The target is a DUF3515 domain-containing protein from a Geodermatophilaceae bacterium.

Target sequence: METPEVTPESDAACPTVIGGLPILLGELQARPVRSPGPYAVAWGDPAVVLRCGVPRPVGYGPTSSLLEIQGVVWFSAEVADGRLWTAVDREVFLDVLVPSAQSSASVTMISTVIADRLPDLDSGAPATPTG

Starting minibinder: SAKTFKINIWMSPEKLEDPNKVIVDVREIGKKKIKKITAKRTDTLDTITKKAAKKLGFKKKDRVMLFISKSEDDEITEDNEHDYQPLGMVNLDQ

A model of the two together, with the target as the first chain:
């Protein structure tokens, strides 16, 4: 997983989202992230990990299948350890790694926070694929 | 002038009768004393940080850098804090 880069956009957006995240994600307790990069939060073991300010996900393009959850539009892909969900309708990309052993209900809970703390891109935004 | 304080928090092993509440242990990094706060299971990291700061007597002009560890046994200290990402910087006057 690539280290997120800090940019002026992520410095503005990411603290707002992170401050809105819960200490308990369902039953999963927040835990430390050994991080070479900023703006990450982890819960549970195996950990659900949110990163804020990540690169555009590999494979995301105009024909991608997307899923709207709690007002956030997600692109997802299978990865070695589970499923990597990327919110693609905000001014920065945020991703959430959900390990195979963990419930995708984590994405629903995180979506509520993202929608509350970050405005979506305007409906005319050209980068948001729709089905 | 405003100071930046670093705090480490973790979920306390103590349980409350109310299932919607949890006890969070709080220690200022570099100090020995542990304080306890009561939080809702739904409290945000911002809210928990503000409760912790009030318990520790920080002023509204101060800023708090928050660290989370798994337990007291896995504490984040002055010696190892550079290995971890702080979860945020919270201005207490907001």
């Amino acid at each position: 997983m690539e280290t997120p880069e800090v940019t002026p956009e992520s410095d503005a957006a990411c603290p707002t989202v992170i401050g809105g995240l819960p200490i308990l994600l369902g039953e999963l307790q927040a835990r430390p992230v050994r991080s070479p990069g900023p703006y990450a939060v982890a819960w549970g073991d195996p950990a659900v990990v949110l990163r804020c300010g990540v690169p555009r996900p590999v494979g995301y393009g105009p024909t991608s299948s997307l899923l709207e959850i709690q007002g956030v539009v997600w692109f997802s892909a299978e990865v070695a350890d589970g499923r990597l969900w990327t919110a693609v309708d905000r001014e920065v990309f945020l991703d959430v790694l959900v390990p195979s052993a963990q419930s995708s209900a984590s994405v629903t809970m995180i979506s509520t926070v993202i929608a509350d703390r970050l405005p979506d891109l305007d409906s005319g935004a050209p980068a948001t694929p729709t089905g | 002038s405003a100071k930046t304080f670093k705090i480490n928090i973790w979920m306390s092993p103590e349980k409350l009768e109310d299932p919607n509440k949890v006890i969070v242990d709080v220690r200022e990094i570099g100090k020995k004393k542990i304080k306890k706060i009561t939080a809702k299971r739904t409290d945000t990291l911002d809210t928990i940080t503000k409760k912790a700061a009030k318990k520790l007597g920080f002023k509204k002009k101060d800023r708090v850098m928050l660290f989370i560890s798994k337990s007291e046994d896995d504490e984040i200290t002055e010696d190892n804090e550079h290995d971890y990402q702080p979860l945020g910087m919270v201005n207490l006057d907001q």

However plausible they look, all structures and binding effects here are computed, not measured.

## T44->E + K70->V

The predictions call T44->E + K70->V neutral for binding the target, so the starting design remains the baseline. In the binder's loops, E44 still rests on target G20 and adds a salt bridge to target R117. V70 removes a positive charge beside target R31, and trades packing on R31 and P32 for a backbone hydrogen bond to Q29. The lost packing may offset the better charge match.

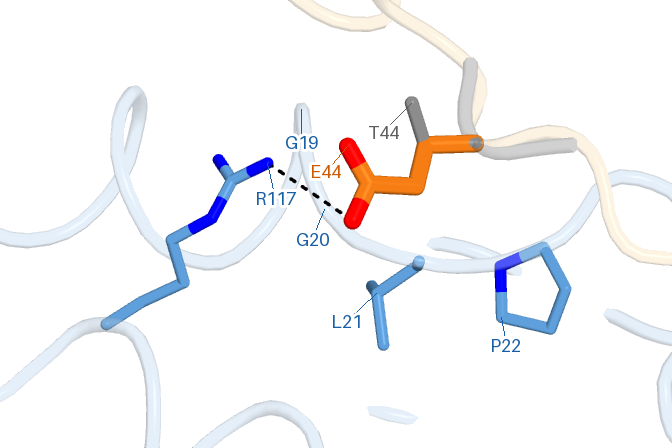
T44->E near target G20 and R117, with the old side chain gray, the new one orange and target residues blue. Here and below, any dashes link polar atoms that lie close in one sampled model; the text goes by what most predictions agree on, which may be fewer bonds.

## R41->W + L45->Y

R41->W + L45->Y seems to diminish predicted affinity and is dropped. Binder loop residue R41 forms a salt bridge with target E27 and a hydrogen bond to the G26 backbone. Tryptophan gives these up, lying against target I23, L24 and Q29. In the binder's first helix, Y45 touches more of the target than leucine does, while binder M11 loses L24 and Q29. The extra aromatic surface apparently does not repay these losses.

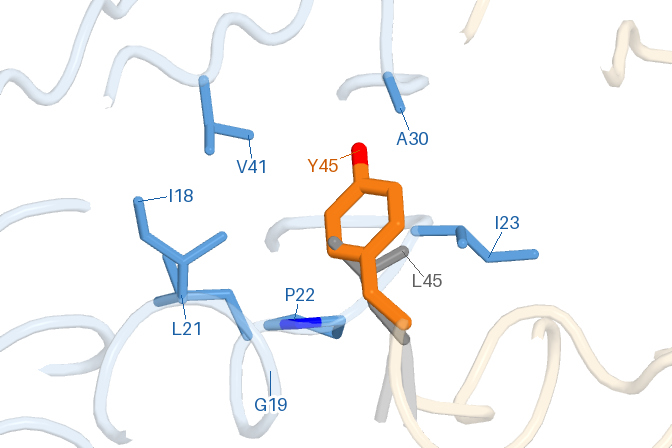
L45->Y among target G19, L21, P22, I23, A30 and V41.

## L45->D + Q85->Y

With L45->D + Q85->Y, the binder is predicted to hold the target far more loosely, and the baseline stays. Aspartate loses leucine's packing on target L21 and I23 and puts a charge beside these nonpolar residues. In a binder loop, Y85 touches target G37 and P38 but lacks glutamine's backbone hydrogen bond to V33. Either replacement could be responsible.

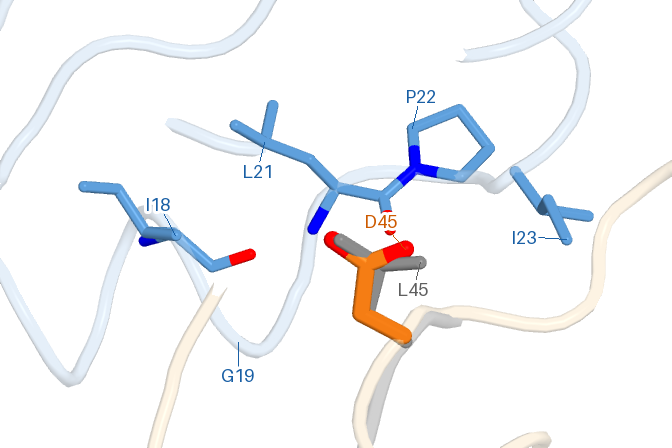
L45->D beside target G19, L21 and I23.

## K70->Q

K70->Q rates as neutral for predicted binding and is not kept. The binder's glutamine packs on target R31 and P32 as lysine does, without the like charge. Merely removing that repulsion appears to gain little.

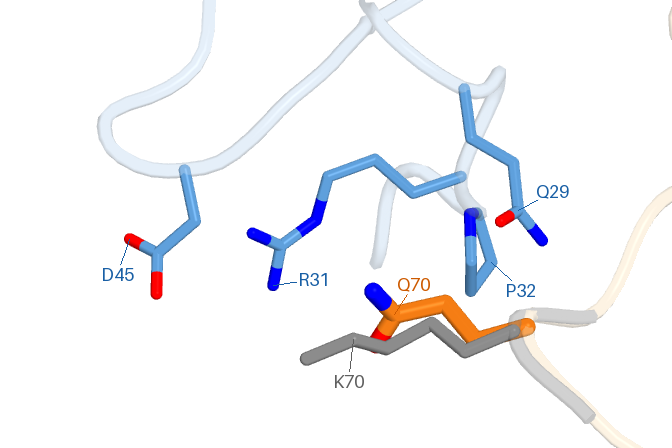
K70->Q near target Q29, R31 and P32.

## L45->H + D46->E + I48->L + K70->R

L45->H + D46->E + I48->L + K70->R seems to leave predicted affinity intact, and the baseline is unchanged. The binder's H45 keeps the packing on target L21 and I23 and hydrogen-bonds to the backbone of I18 and L21, so a somewhat polar ring can fit here. The rest conserve their chemistry: E46 pairs with target R117, L48 lies on I23, and R70 is still a positive charge beside R31.

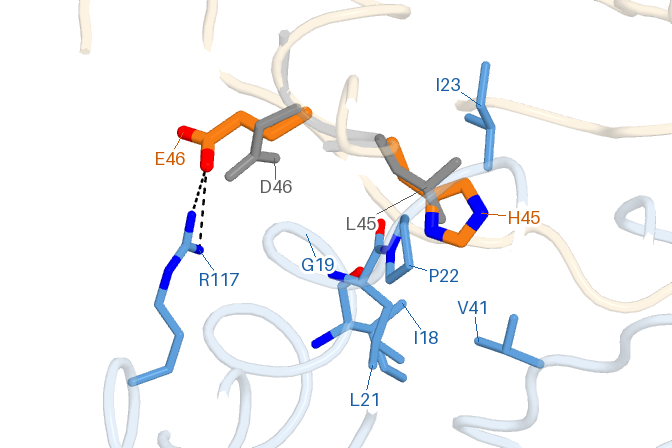
L45->H + D46->E with target I18, G19, L21, I23 and R117.

## D46->K + K70->D

With D46->K + K70->D, modelled binding is tighter, and this variant becomes the baseline. Binder D70 turns the repulsion with target R31 into a salt bridge and still packs on P32. Binder K46 loses the salt bridge to target R117 but keeps the backbone hydrogen bond to G19. The new charge pair is the likelier source of the gain, though it is not tested alone.

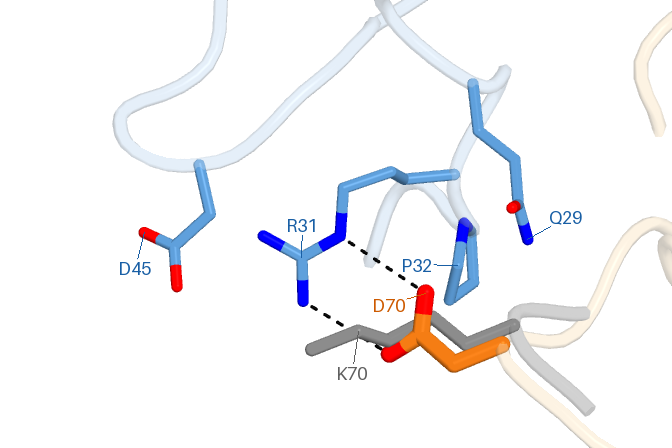
K70->D near target Q29, R31 and P32.

## I9->E + R41->D + Q85->H + L87->F

The predictions make I9->E + R41->D + Q85->H + L87->F a heavy loser for binding, and it is discarded. No reliable bound arrangement emerges, so only the old contacts offer clues. Binder D41 puts an acid where arginine pairs with target E27. H85 replaces a glutamine that, in this baseline, hydrogen-bonds to the backbone of target V33, G37 and A40. The binder's strand residues I9 and L87 only graze the target, but replacing them might disturb the fold.

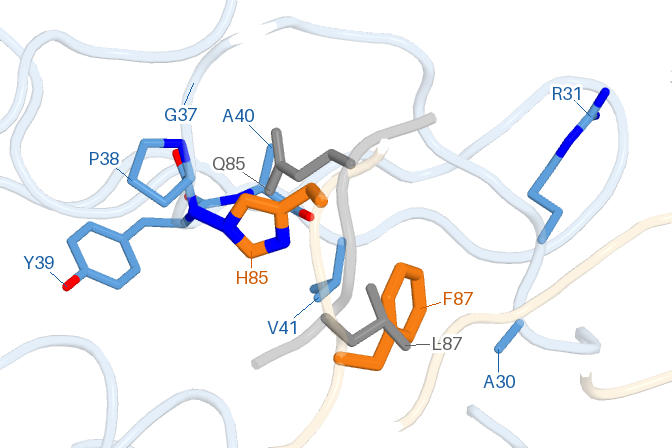
Q85->H + L87->F with target G37, P38, A40 and V41.

## M11->P + V26->I + Y84->R + Q85->Y

M11->P + V26->I + Y84->R + Q85->Y seems to diminish predicted affinity sharply and is set aside. Proline, a poor fit for most strands, loses binder M11's packing on target I23 and L24. R84 gives up tyrosine's contacts with target P32 and R34, and Y85 touches only P36. Binder position 26 is off the interface either way. This variant shares Q85->Y with an earlier large loss, which makes that replacement a suspect.

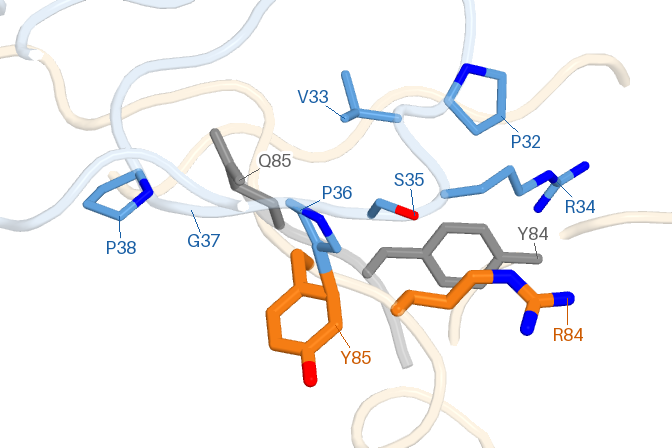
Y84->R + Q85->Y along the target loop from P32 to P38.

## M11->W + D43->M + T44->S + K46->L

With M11->W + D43->M + T44->S + K46->L, the binder is expected to bind much like the baseline, which stays. W11 covers target I23, L24 and Q29 as methionine does and adds a hydrogen bond to the A30 backbone. M43, S44 and L46 preserve their hydrogen bonds to the target backbone at I23 or G19. Those at binder positions 43 and 46 run between main chains, which may explain why such different side chains are tolerated.

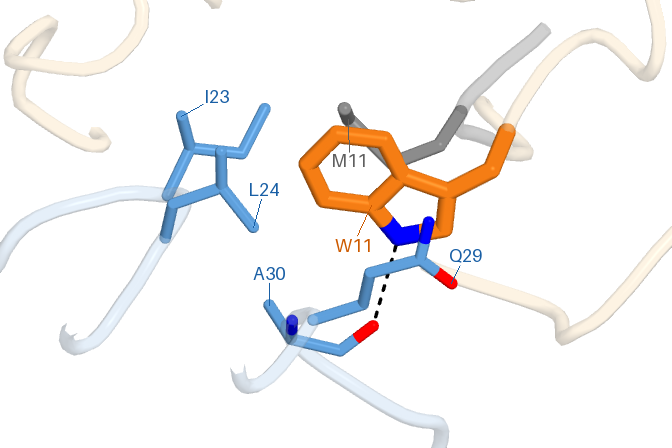
M11->W against target I23, L24, Q29 and A30.

## R41->K + D70->F

R41->K + D70->F comes out a major loser for predicted binding and is not adopted. Binder K41 keeps the positive charge and the packing on target L24, yet loses the bonds to G26 and E27, perhaps for want of arginine's reach and spread of hydrogen-bond donors. F70 packs on target R31 and P32 but cannot form a salt bridge. Both charge pairs vanish together, so their shares are unknown.

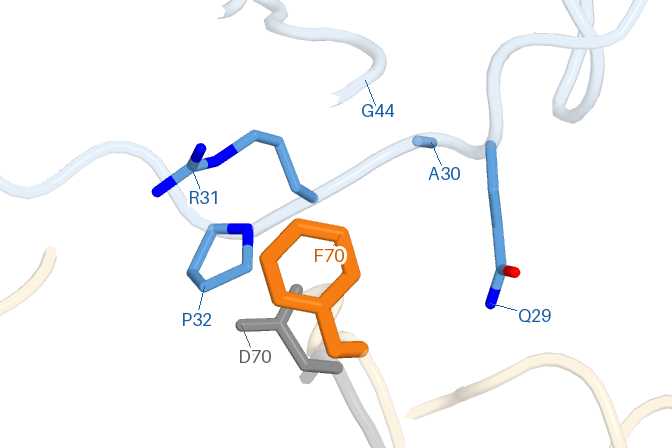
D70->F near target Q29, R31 and P32.

## I9->L

I9->L seems to leave computed affinity intact and is not carried forward. Both isomers, on the binder's first strand, only brush target I23, so their shape probably matters little to the interface.

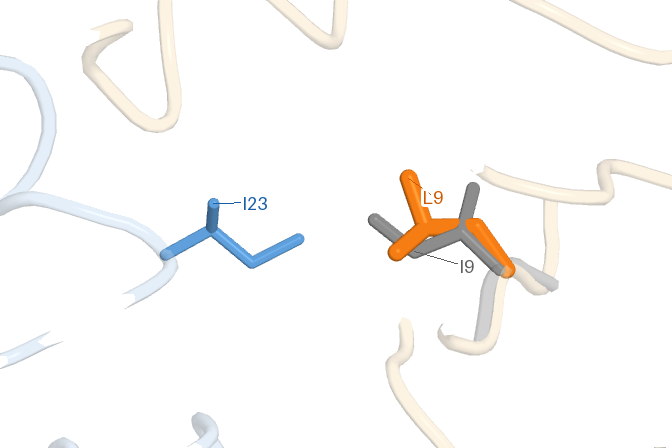
I9->L near target I23.

## L87->M

With L87->M, modelled binding is about as tight as in the baseline, so leucine stays. On the binder's fifth strand, flexible methionine settles against target V33 and V41, where leucine makes only glancing contact with the target. Binder L45 meanwhile loses target P22, and the small changes may cancel.

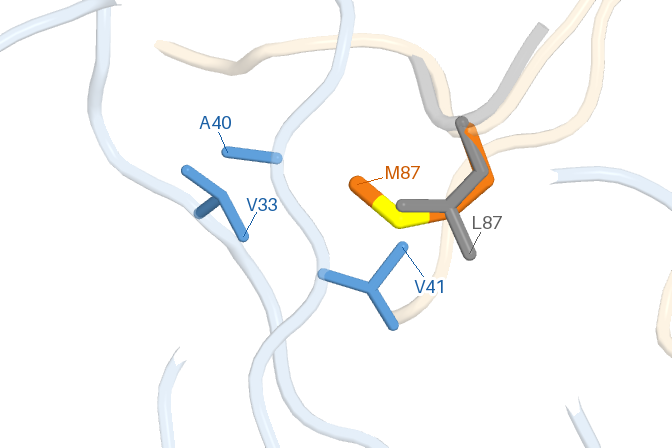
L87->M with target V33, A40 and V41.

## K46->Q

The predictions rate K46->Q neutral for binding, and the baseline holds. The binder's glutamine keeps the packing and backbone hydrogen bond to target G19. Removing the positive charge near target R117 makes no clear difference, again suggesting a tolerant position.

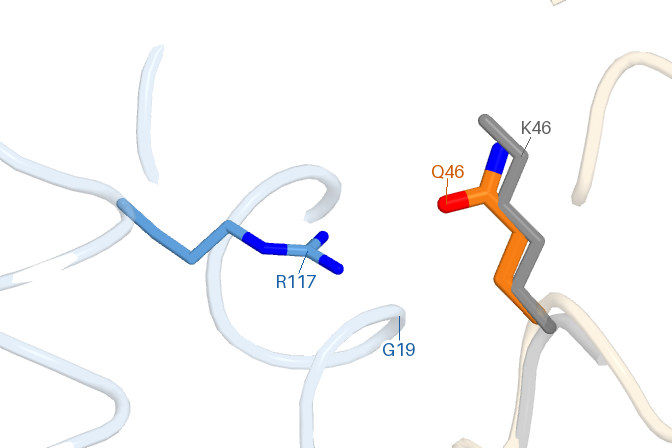
K46->Q near target G19 and R117.

## M11->I + V22->I + K46->D + G88->M

M11->I + V22->I + K46->D + G88->M seems to enhance predicted affinity and becomes the baseline. On the binder's strands, I11 keeps methionine's contacts, I22 packs on target L24 where valine scarcely reaches, and M88 covers target I18 and G19, which glycine leaves untouched. Restoring D46 recovers the salt bridge to target R117. Fuller nonpolar packing and the charge pair may both help, but no replacement is isolated.

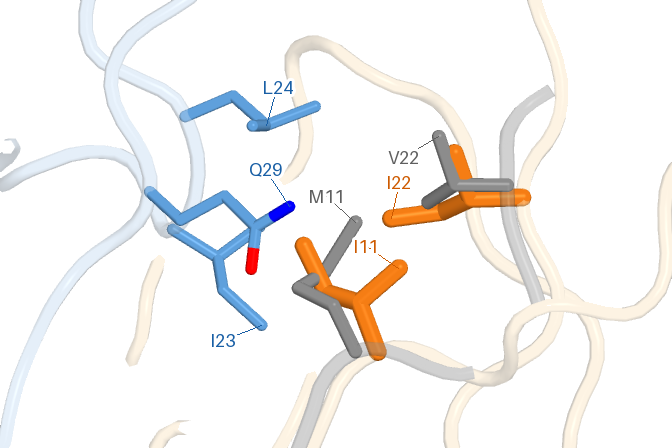
M11->I + V22->I against target I23, L24 and Q29.

## M89->D

With M89->D, the binder is predicted to bind more tightly, and the replacement joins the baseline. Neither side chain at this position on the binder's fifth strand makes lasting contact with the target, so the contacts do not explain the gain.

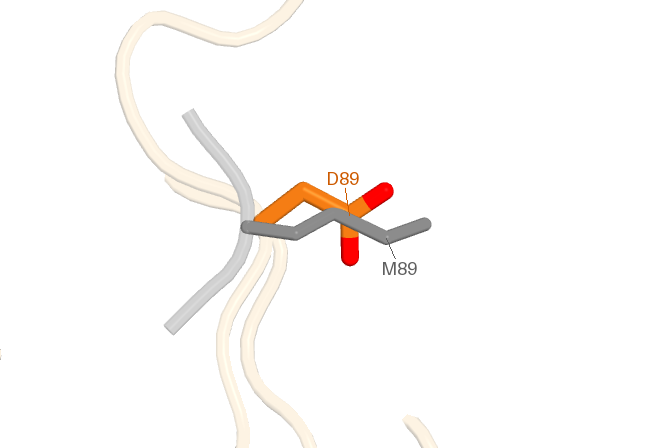
M89->D, with no target residue close enough to draw.

## Y84->H

Y84->H counts as neutral for predicted binding, so tyrosine stays. The binder's histidine loses the packing on target P32 and R34 and the hydrogen bond to R34. Neighboring binder Q85 also loses its backbone hydrogen bond to target V33. These contacts appear dispensable in this baseline.

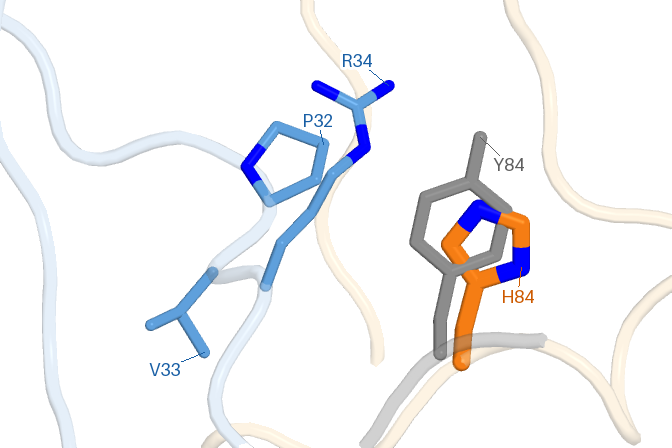
Y84->H near target P32, V33 and R34.

## What the predictions favor

The best design carries M11->I + V22->I + K70->D + G88->M + M89->D, with D46 back as it began. It is predicted to bind far better than the starting design, with a confidently modelled interface.

Final sequence: SAKTFKINIWISPEKLEDPNKIIVDVREIGKKKIKKITAKRTDTLDTITKKAAKKLGFKKKDRVMLFISDSEDDEITEDNEHDYQPLMDVNLDQ

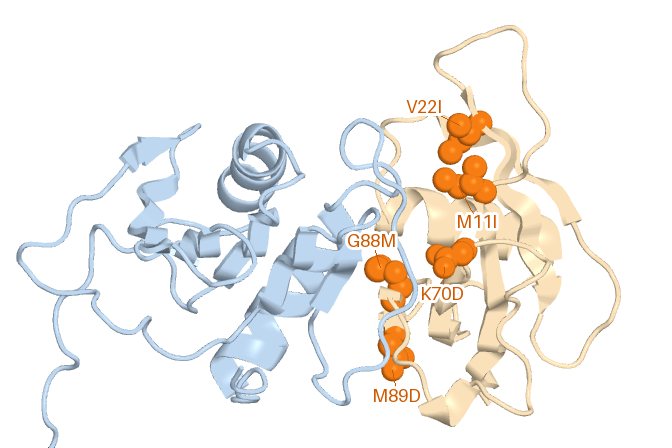
The final complex, with the target pale blue, the binder pale orange and side chains that differ from the start as orange spheres.

The predictions favor nonpolar cover for the target stretch from I18 to L24, supplied by binder I11, I22, L45, I48, I68 and M88. Binder positions 43, 45 and 46 add main-chain hydrogen bonds along the same stretch. Position 45 suits leucine and tolerates histidine, while position 11 accepts several nonpolar side chains.

Around this patch, the predictions favor complementary charges: binder R41 for target E27, D70 for target R31 and, less critically, D46 for target R117. Binder Q85 is worth keeping against the target's V33 to P38 loop, and D89 helps for reasons that remain unclear. Positions 44 and 84 leave more freedom.

Every variant that replaces binder R41 or Q85 has weaker predicted binding, as do those with aspartate or tyrosine at 45, proline at 11 or phenylalanine at 70. These replacements always come with others, so the case for avoiding each is an inference.